# A minibinder for a Nocardioides nucleotidyltransferase

A phenylalanine on a strand of this Nocardioides nucleotidyltransferase marked the middle of the binding site, flanked by leucines, a helix bearing glutamine and aspartate, and a further patch of aromatic side chains.

Target sequence: MLGANGLLPTGLVSVSAAQVHQHFVAPFTSSTTRQRLYDQWLLHRQAIETIIPIERQWLNGSYVTSKVDPGDIDVVTFIDGDALNSLAPPQQALLQDLIAGPSTRDRWGIDSYFVPTYAEGHPDRTAARKAEGYWRRMWTNVKGSTLTKGFLEVGA

Starting binder, 91 residues: MRFRRLNSSRNFALRLFFFNHFMKLRYLKDRGVDLPSDFDVDSIFDRVDRAAKDSGGSSDSRDSYSSAMKVIDSLSPEELDAIEDLAFEVR

This is the structural model for those sequences.
């Protein structure tokens, strides 16, 4: 799945959670972090799903490269904006703990971000799609280079 | 008279959006990344620190995030626009 340069081919690569293990955990027999981060990712994903349905997630960072021991996973979670607005305050507080950017790293191994989604015609859809476009640009481009790369999409 | 705050549960998606990007910006600032904006984002960071201190400095992560959310809920439209613009310009 990874190219000779240790990066995914340019574009969004659709995978299952099992395929994340197959391609980014199992082949790294010397890694001391990859299995733990995989387990933390699944627990973090389950914690969100207990509160609200996930539409999809994007995974990026050194975890989706040939680096033997990545320290975290960069994750964007896509969640229906109207569903978010229907949450009661205790559920809102729990979700804030799970989607706190780099602050979620110490407990979860995850730099956890999100993008709200809305149906066509919703007044906030343009802003939501701008936010999605930001992450696509940031994660397509290799820092400090003219090269482009891929990243992962995991469905609900 | 108009409401100018994001403290309604009907706006949680928007509040979480700003919270998420604010936490990213704070992390970058703490790492010494230059935040190229004419807007004085440091004043917002100082307000969050003051709000956390005034609430008794709890070690519970939810209390810390609650202080940040309170400040976000109090931001003017101009401040919210500046945060969004900065968040989307940072590389």
């Amino acid at each position: 799945m990874l190219g000779a340069n240790g990066l995914l081919p340019t574009g969004l690569v659709s995978v299952s959670a099992a395929q994340v293990h197959q391609h980014f955990v199992a082949p790294f027999t010397s890694s001391t972090t990859r299995q733990r981060l995989y387990d933390q990712w699944l627990l973090h994903r389950q914690a969100i799903e207990t509160i609200i349905p996930i539409e999809r997630q994007w995974l990026n960072g050194s975890y989706v490269t040939s680096k033997v021991d990545p320290g975290d996973i960069d994750v964007v979670t896509f969640i229906d904006g109207d569903a978010l607005n229907s949450l009661a305050p205790p559920q809102q507080a729990l979700l804030q703990d799970l989607i706190a950017g780099p602050s979620t790293r110490d407990r979860w191994g995850i730099d956890s971000y999100f993008v709200p989604t809305y149906a066509e015609g919703h007044p906030d859809r343009t802003a939501a799609r701008k936010a999605e476009g930001y992450w696509r640009r940031m994660w397509t481009n290799v820092k400090g280079s003219t090269l482009t790369k891929g990243f992962l999409e995991v469905g609900a | 008279m108009r409401f100018r705050r994001l403290n309604s549960s009907r706006n949680f998606a928007l509040r979480l959006f700003f919270f998420n990007h604010f936490m990213k910006l704070r992390y970058l600032k703490d790492r010494g990344v230059d935040l190229p904006s004419d807007f004085d984002v440091d004043s917002i960071f100082d307000r969050v620190d003051r709000a956390a201190k005034d609430s008794g400095g709890s070690s519970d992560s939810r209390d810390s995030y609650s202080s940040a959310m309170k400040v976000i809920d109090s931001l003017s439209p101009e401040e919210l626009d500046a945060i969004e613009d900065l968040a989307f310009e940072v590389r």

All structures and outcomes here reflect a computer's prediction of the interface, and none was measured in a lab. Each mutant was built on and compared with the reference, the best design up to that point.

## Helix 1 and the leucine patch

A13Y/V90Y: predicted binding deteriorated sharply versus the starting reference. Binder A13, in helix 1, had rested against target L84 and made a backbone hydrogen bond to N85, while V90, in the tail, only grazed target Y134 and M138. The mutant had no reliable bound structure. A tyrosine may not fit where alanine sat so close, though either change could have been responsible.

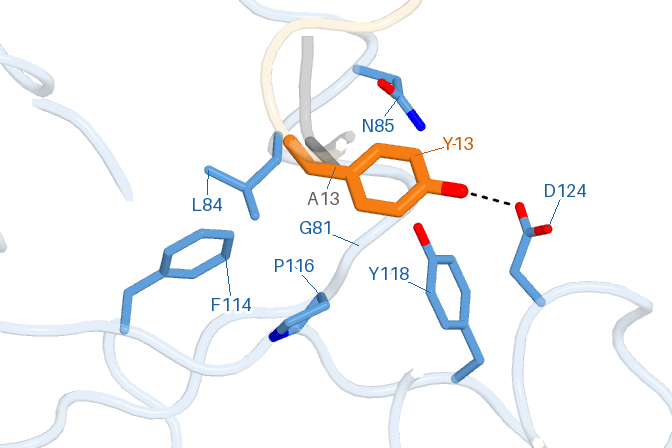
A13Y near target L84 and N85, with the old side chain gray, the new one orange and target residues blue. Each close-up shows one of several predicted models, with close polar atoms joined by dashes; some don't hold up in repeat predictions, and the text doesn't count them.

A13Y/M23V was likely very detrimental to binding, and again no binding arrangement could be predicted with confidence. Binder M23 had lain against target A100, which a shorter, branched valine might not reach. The recurrence of A13Y, however, made crowding near target L84 the simpler inference.

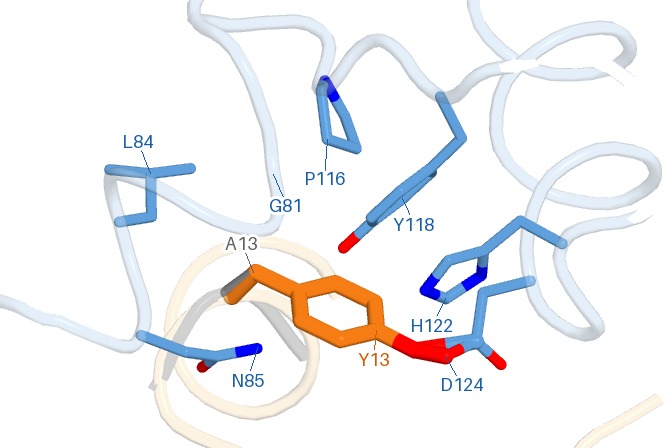
A13Y beside target G81, L84 and N85.

Predicted affinity for the L16F/R62K mutant fell steeply. Binder L16 had packed against target Q96 and F114, and phenylalanine added L95 and I99. But binder F12 lost target L87, and N20 lost its packing on F114 and its bond to the S112 backbone, suggesting that the ring displaced helix 1. In helix 3, lysine also gave up R62's salt bridge to target D97.

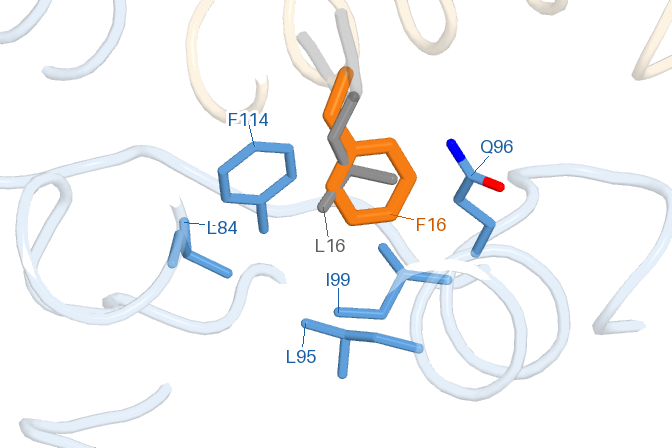
L16F among target L95, Q96, I99 and F114.

## Helix 3 and target D97

Y65W/A87H: modelled binding weakened versus the reference. Binder Y65 had covered target Q96, D97, A100 and S103, whereas tryptophan only brushed the first two. H87, in helix 4, packed against target Y134, but binder F12, M23 and M69 each lost a contact. The bulky indole may have unsettled its neighbours.

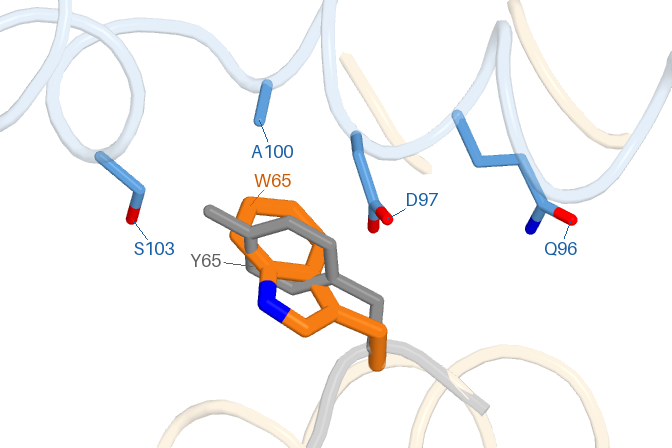
Y65W near target Q96, D97, A100 and S103.

N7G/Y65I was likely neutral for binding. Position 7, in a binder loop, had no lasting contact before or after. Isoleucine at 65 made as little contact as tryptophan had, yet F12, M23 and M69 kept theirs. The tyrosine's packing therefore seemed dispensable.

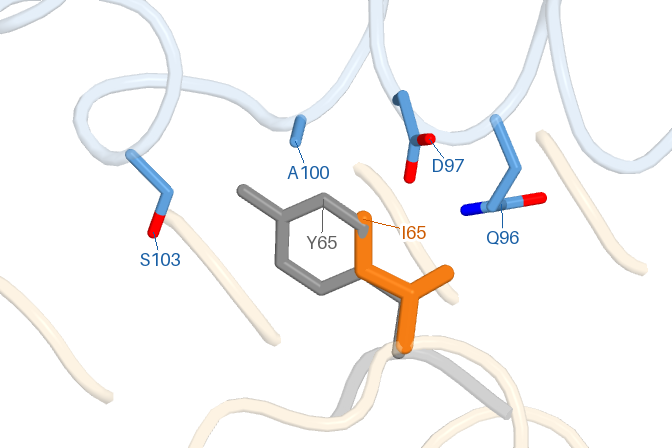
Y65I opposite target Q96 and D97.

## The buried face of helix 1

Predicted affinity for the A13S/L16A mutant dropped sharply, and no dependable complex emerged. Serine put a hydroxyl where binder A13 had met hydrophobic target L84, and alanine removed most of the side chain that had reached Q96 and F114. A buried polar group or a cavity could each explain the result.

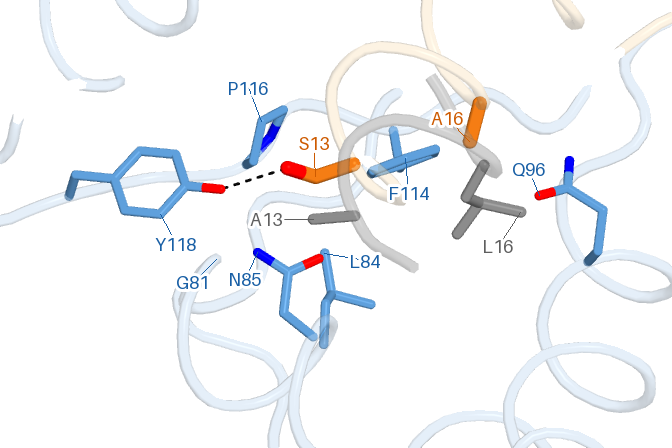
A13S and L16A near target L84, N85, Q96 and F114.

L16M/F19L: computed binding deteriorated greatly versus the reference. Methionine kept the leucine's contacts with target Q96 and F114 and added I99, but L19 lost the hold that F19 had on Q96 and A100. Binder F12, N20 and M23 also shed packing. The ring at 19 may have braced the helix, although its effect was not separated from that of L16M.

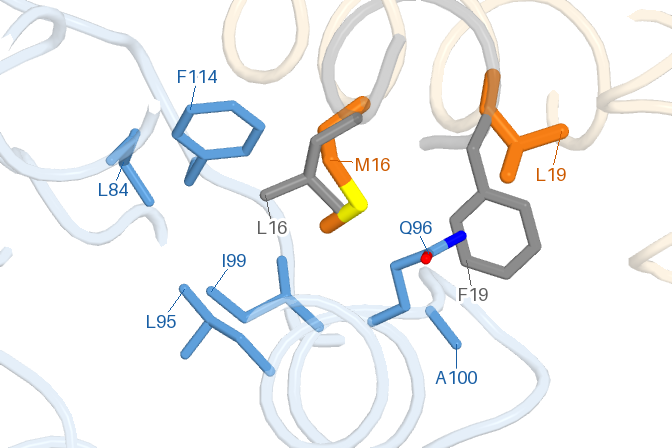
L16M and F19L near target Q96, I99, A100 and F114.

A13L/F19L was likely highly detrimental, leaving no trustworthy bound model. Leucine at 13 kept the hydrophobic character suited to target L84 but added bulk, while F19L again removed the ring from Q96 and A100. Tyrosine, serine and leucine at 13 had now all accompanied the loss of a credible complex, pointing to a tight, nonpolar niche.

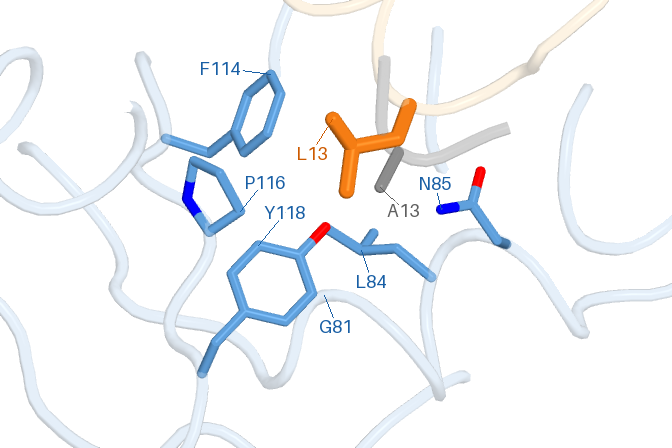
A13L beside target L84 and N85.

## The polar edge at Q96, D97 and S103

Predicted affinity for the Y65R/S66R mutant went up, and it became the reference. In place of the tyrosine's packing, binder R65 formed a salt bridge with target D97 and hydrogen bonds involving Q96 and S103. R66 also paired with D97, where serine had made no stable contact. Long, positive side chains plausibly suited this acidic spot, though neither change was tested alone. Farther away, binder F3 gained packing on target P116 and A128.

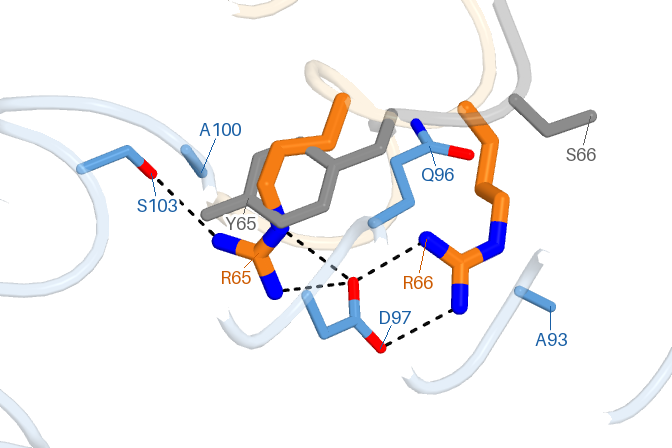
Y65R and S66R around target Q96, D97 and S103.

N11S/R65I: predicted binding declined versus the new reference. Isoleucine packed on target Q96 and A100 but could not replace the arginine's salt bridge or hydrogen bonds. In the loop before helix 1, serine lost the hydrogen bond from binder N11 to target N85. Isoleucine had earlier seemed an adequate substitute for tyrosine, so this result fitted a benefit from charge at 65, with N11S possibly contributing.

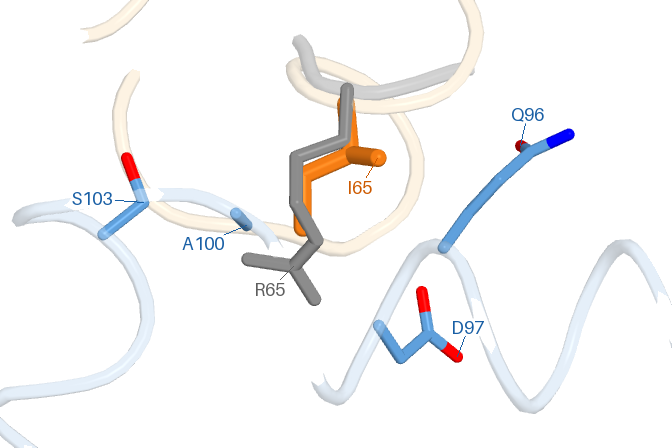
R65I facing target Q96, D97, A100 and S103.

## The F114 strand and the aromatic patch

F17Y/N20Q was likely beneficial for binding and was carried forward as the reference. Binder Y17 kept the phenylalanine's packing on target F114 and added A131. Q20, like asparagine, lay against Y113 and F114 and bonded to the F114 backbone, though the bond to S112 disappeared. Binder F12 and L16 regained contact with target Q96, while K24 traded a hydrogen bond to Y134 for packing on P102. The longer amide may have let helix 1 settle better, but the gain could be credited only to the pair.

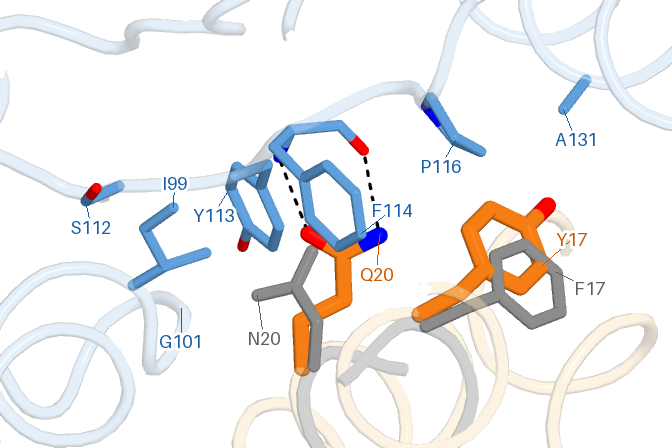
F17Y and N20Q near target S112, Y113, F114 and A131.

Predicted affinity for the K24H/R91H mutant stayed about the same, so the reference was kept. Binder H24 retained the lysine's packing on target P102 and Y113 and added a hydrogen bond to Y113. At the C-terminus, where R91 had no persistent partner, histidine reached target Y113, W135, M138 and K143. The added contacts brought no evident gain.

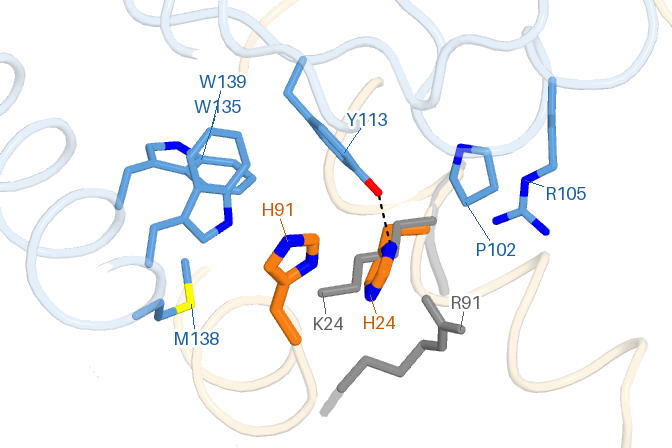
K24H and R91H near target P102, Y113, W135 and M138.

L6R/R91H: modelled binding held steady versus the reference. Binder loop position 6 stayed free of the target with either side chain. H91 again met target M138 and K143, but this time bonded to W139. Its shifting partners suggested a mobile tail that added little.

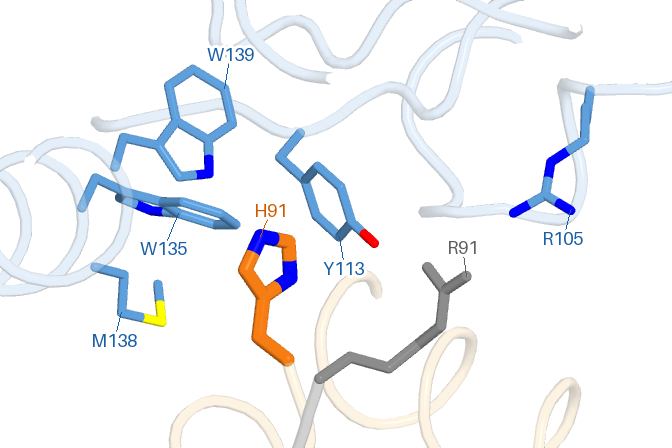
R91H near target W135, M138 and W139.

## Around Q96 and the rim

M69F/E84V was likely neutral relative to the reference. Phenylalanine in helix 3 packed on target Q96 as methionine had, and binder position 84, in helix 4, made no regular contact with either residue. Binder F3 slipped off target A127 and A128 without apparent net cost.

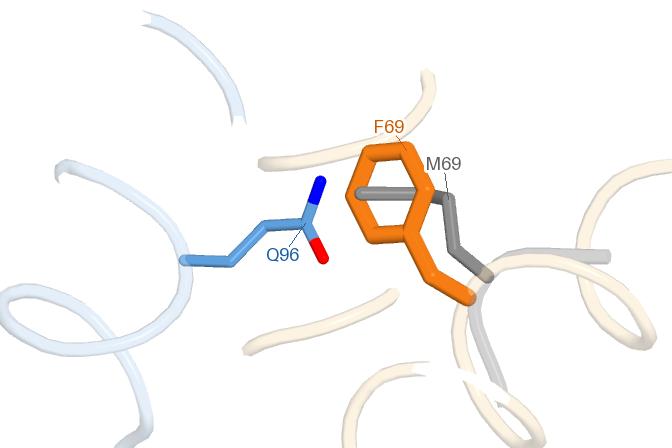
M69F next to target Q96.

Predicted affinity for the L6R/M69F mutant was essentially unchanged. Binder R6 this time formed a salt bridge with target D124, which leucine could not make. F69 again took over the contact with Q96, and binder M23 lost target A100. Position 69 appeared to accept either hydrophobic side chain.

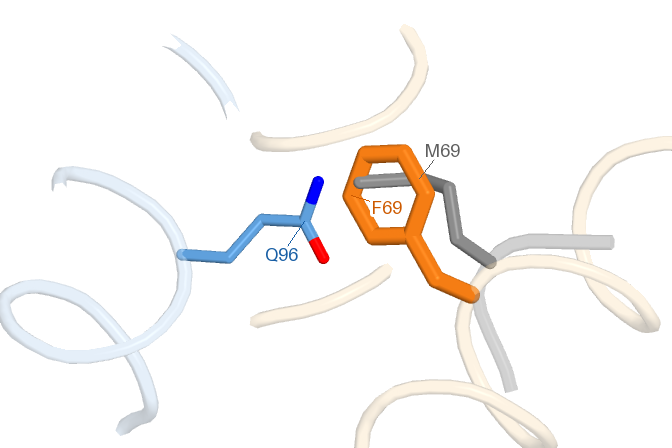
M69F alongside target Q96.

L6R/K24H: computed binding stayed level with the reference. Binder R6 made no lasting contact, so its salt bridge looked unreliable. H24 packed on target P102 and repeated its hydrogen bond to Y113, without the lysine's packing on that ring. Histidine and lysine seemed interchangeable here.

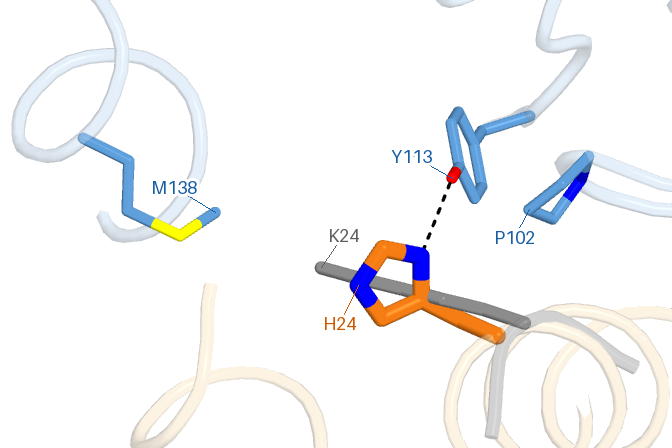
K24H near target P102 and Y113.

F19Y/Q20D was likely detrimental to binding. Binder Y19 preserved the ring's contacts with target Q96 and A100. D20 kept Y113 and a hydrogen bond to the F114 backbone, but exchanged packing on F114 for A100. A partly buried negative charge is costly and may explain the decline, although the new hydroxyl at 19 could not be excluded.

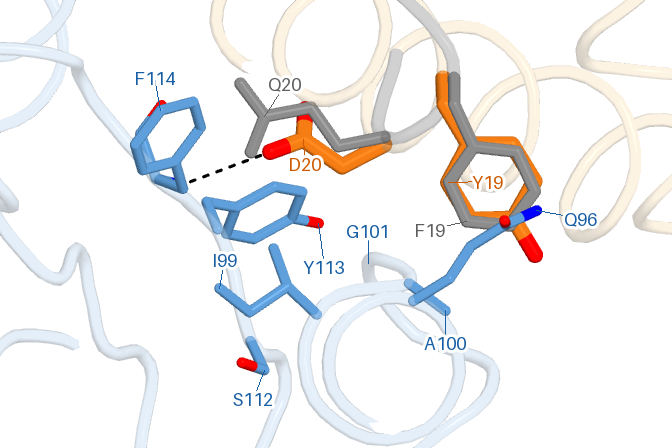
F19Y and Q20D near target Q96, A100, Y113 and F114.

## The complex as a whole

The best design carried F17Y/N20Q/Y65R/S66R. It was predicted to bind far better than the start, with a confidently modelled interface.

Final sequence: MRFRRLNSSRNFALRLYFFQHFMKLRYLKDRGVDLPSDFDVDSIFDRVDRAAKDSGGSSDSRDSRRSAMKVIDSLSPEELDAIEDLAFEVR

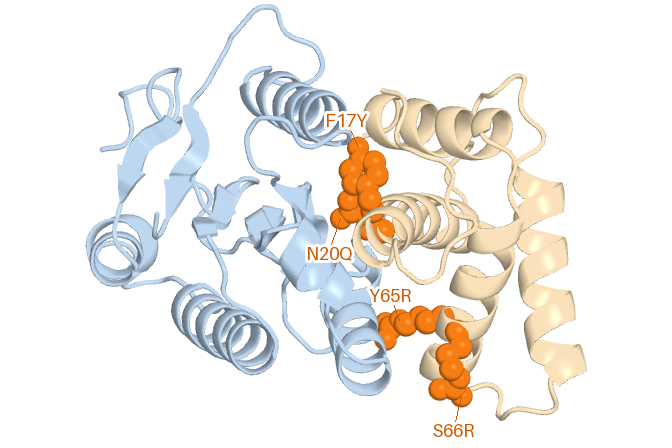
The final complex, with the target pale blue, the binder pale orange and side chains that differ from the start as orange spheres.

The predictions favored a closely fitted helix 1, with F12 among target L84, L87 and L95, a small alanine at 13 beside L84 and N85, leucine at 16 against F114, and phenylalanine at 19 over Q96 and A100. Along the target's Y113 and F114, they favored tyrosine at 17 paired with a neutral amide, glutamine, at 20. Opposite target D97 they favored arginines at 65 and 66, with R65 providing the salt bridge in the final model. Binder F88 covered target Y134, W135 and M138 but was never varied.

Binder positions 6, 24, 69 and 91 tolerated the substitutions tried, without predicted gain. Because changes came in pairs, the cautions remain inferences: the predictions argued against replacing A13 or L16, losing the ring at 19, putting an acid at 20, or placing a hydrophobic side chain at 65 instead of arginine.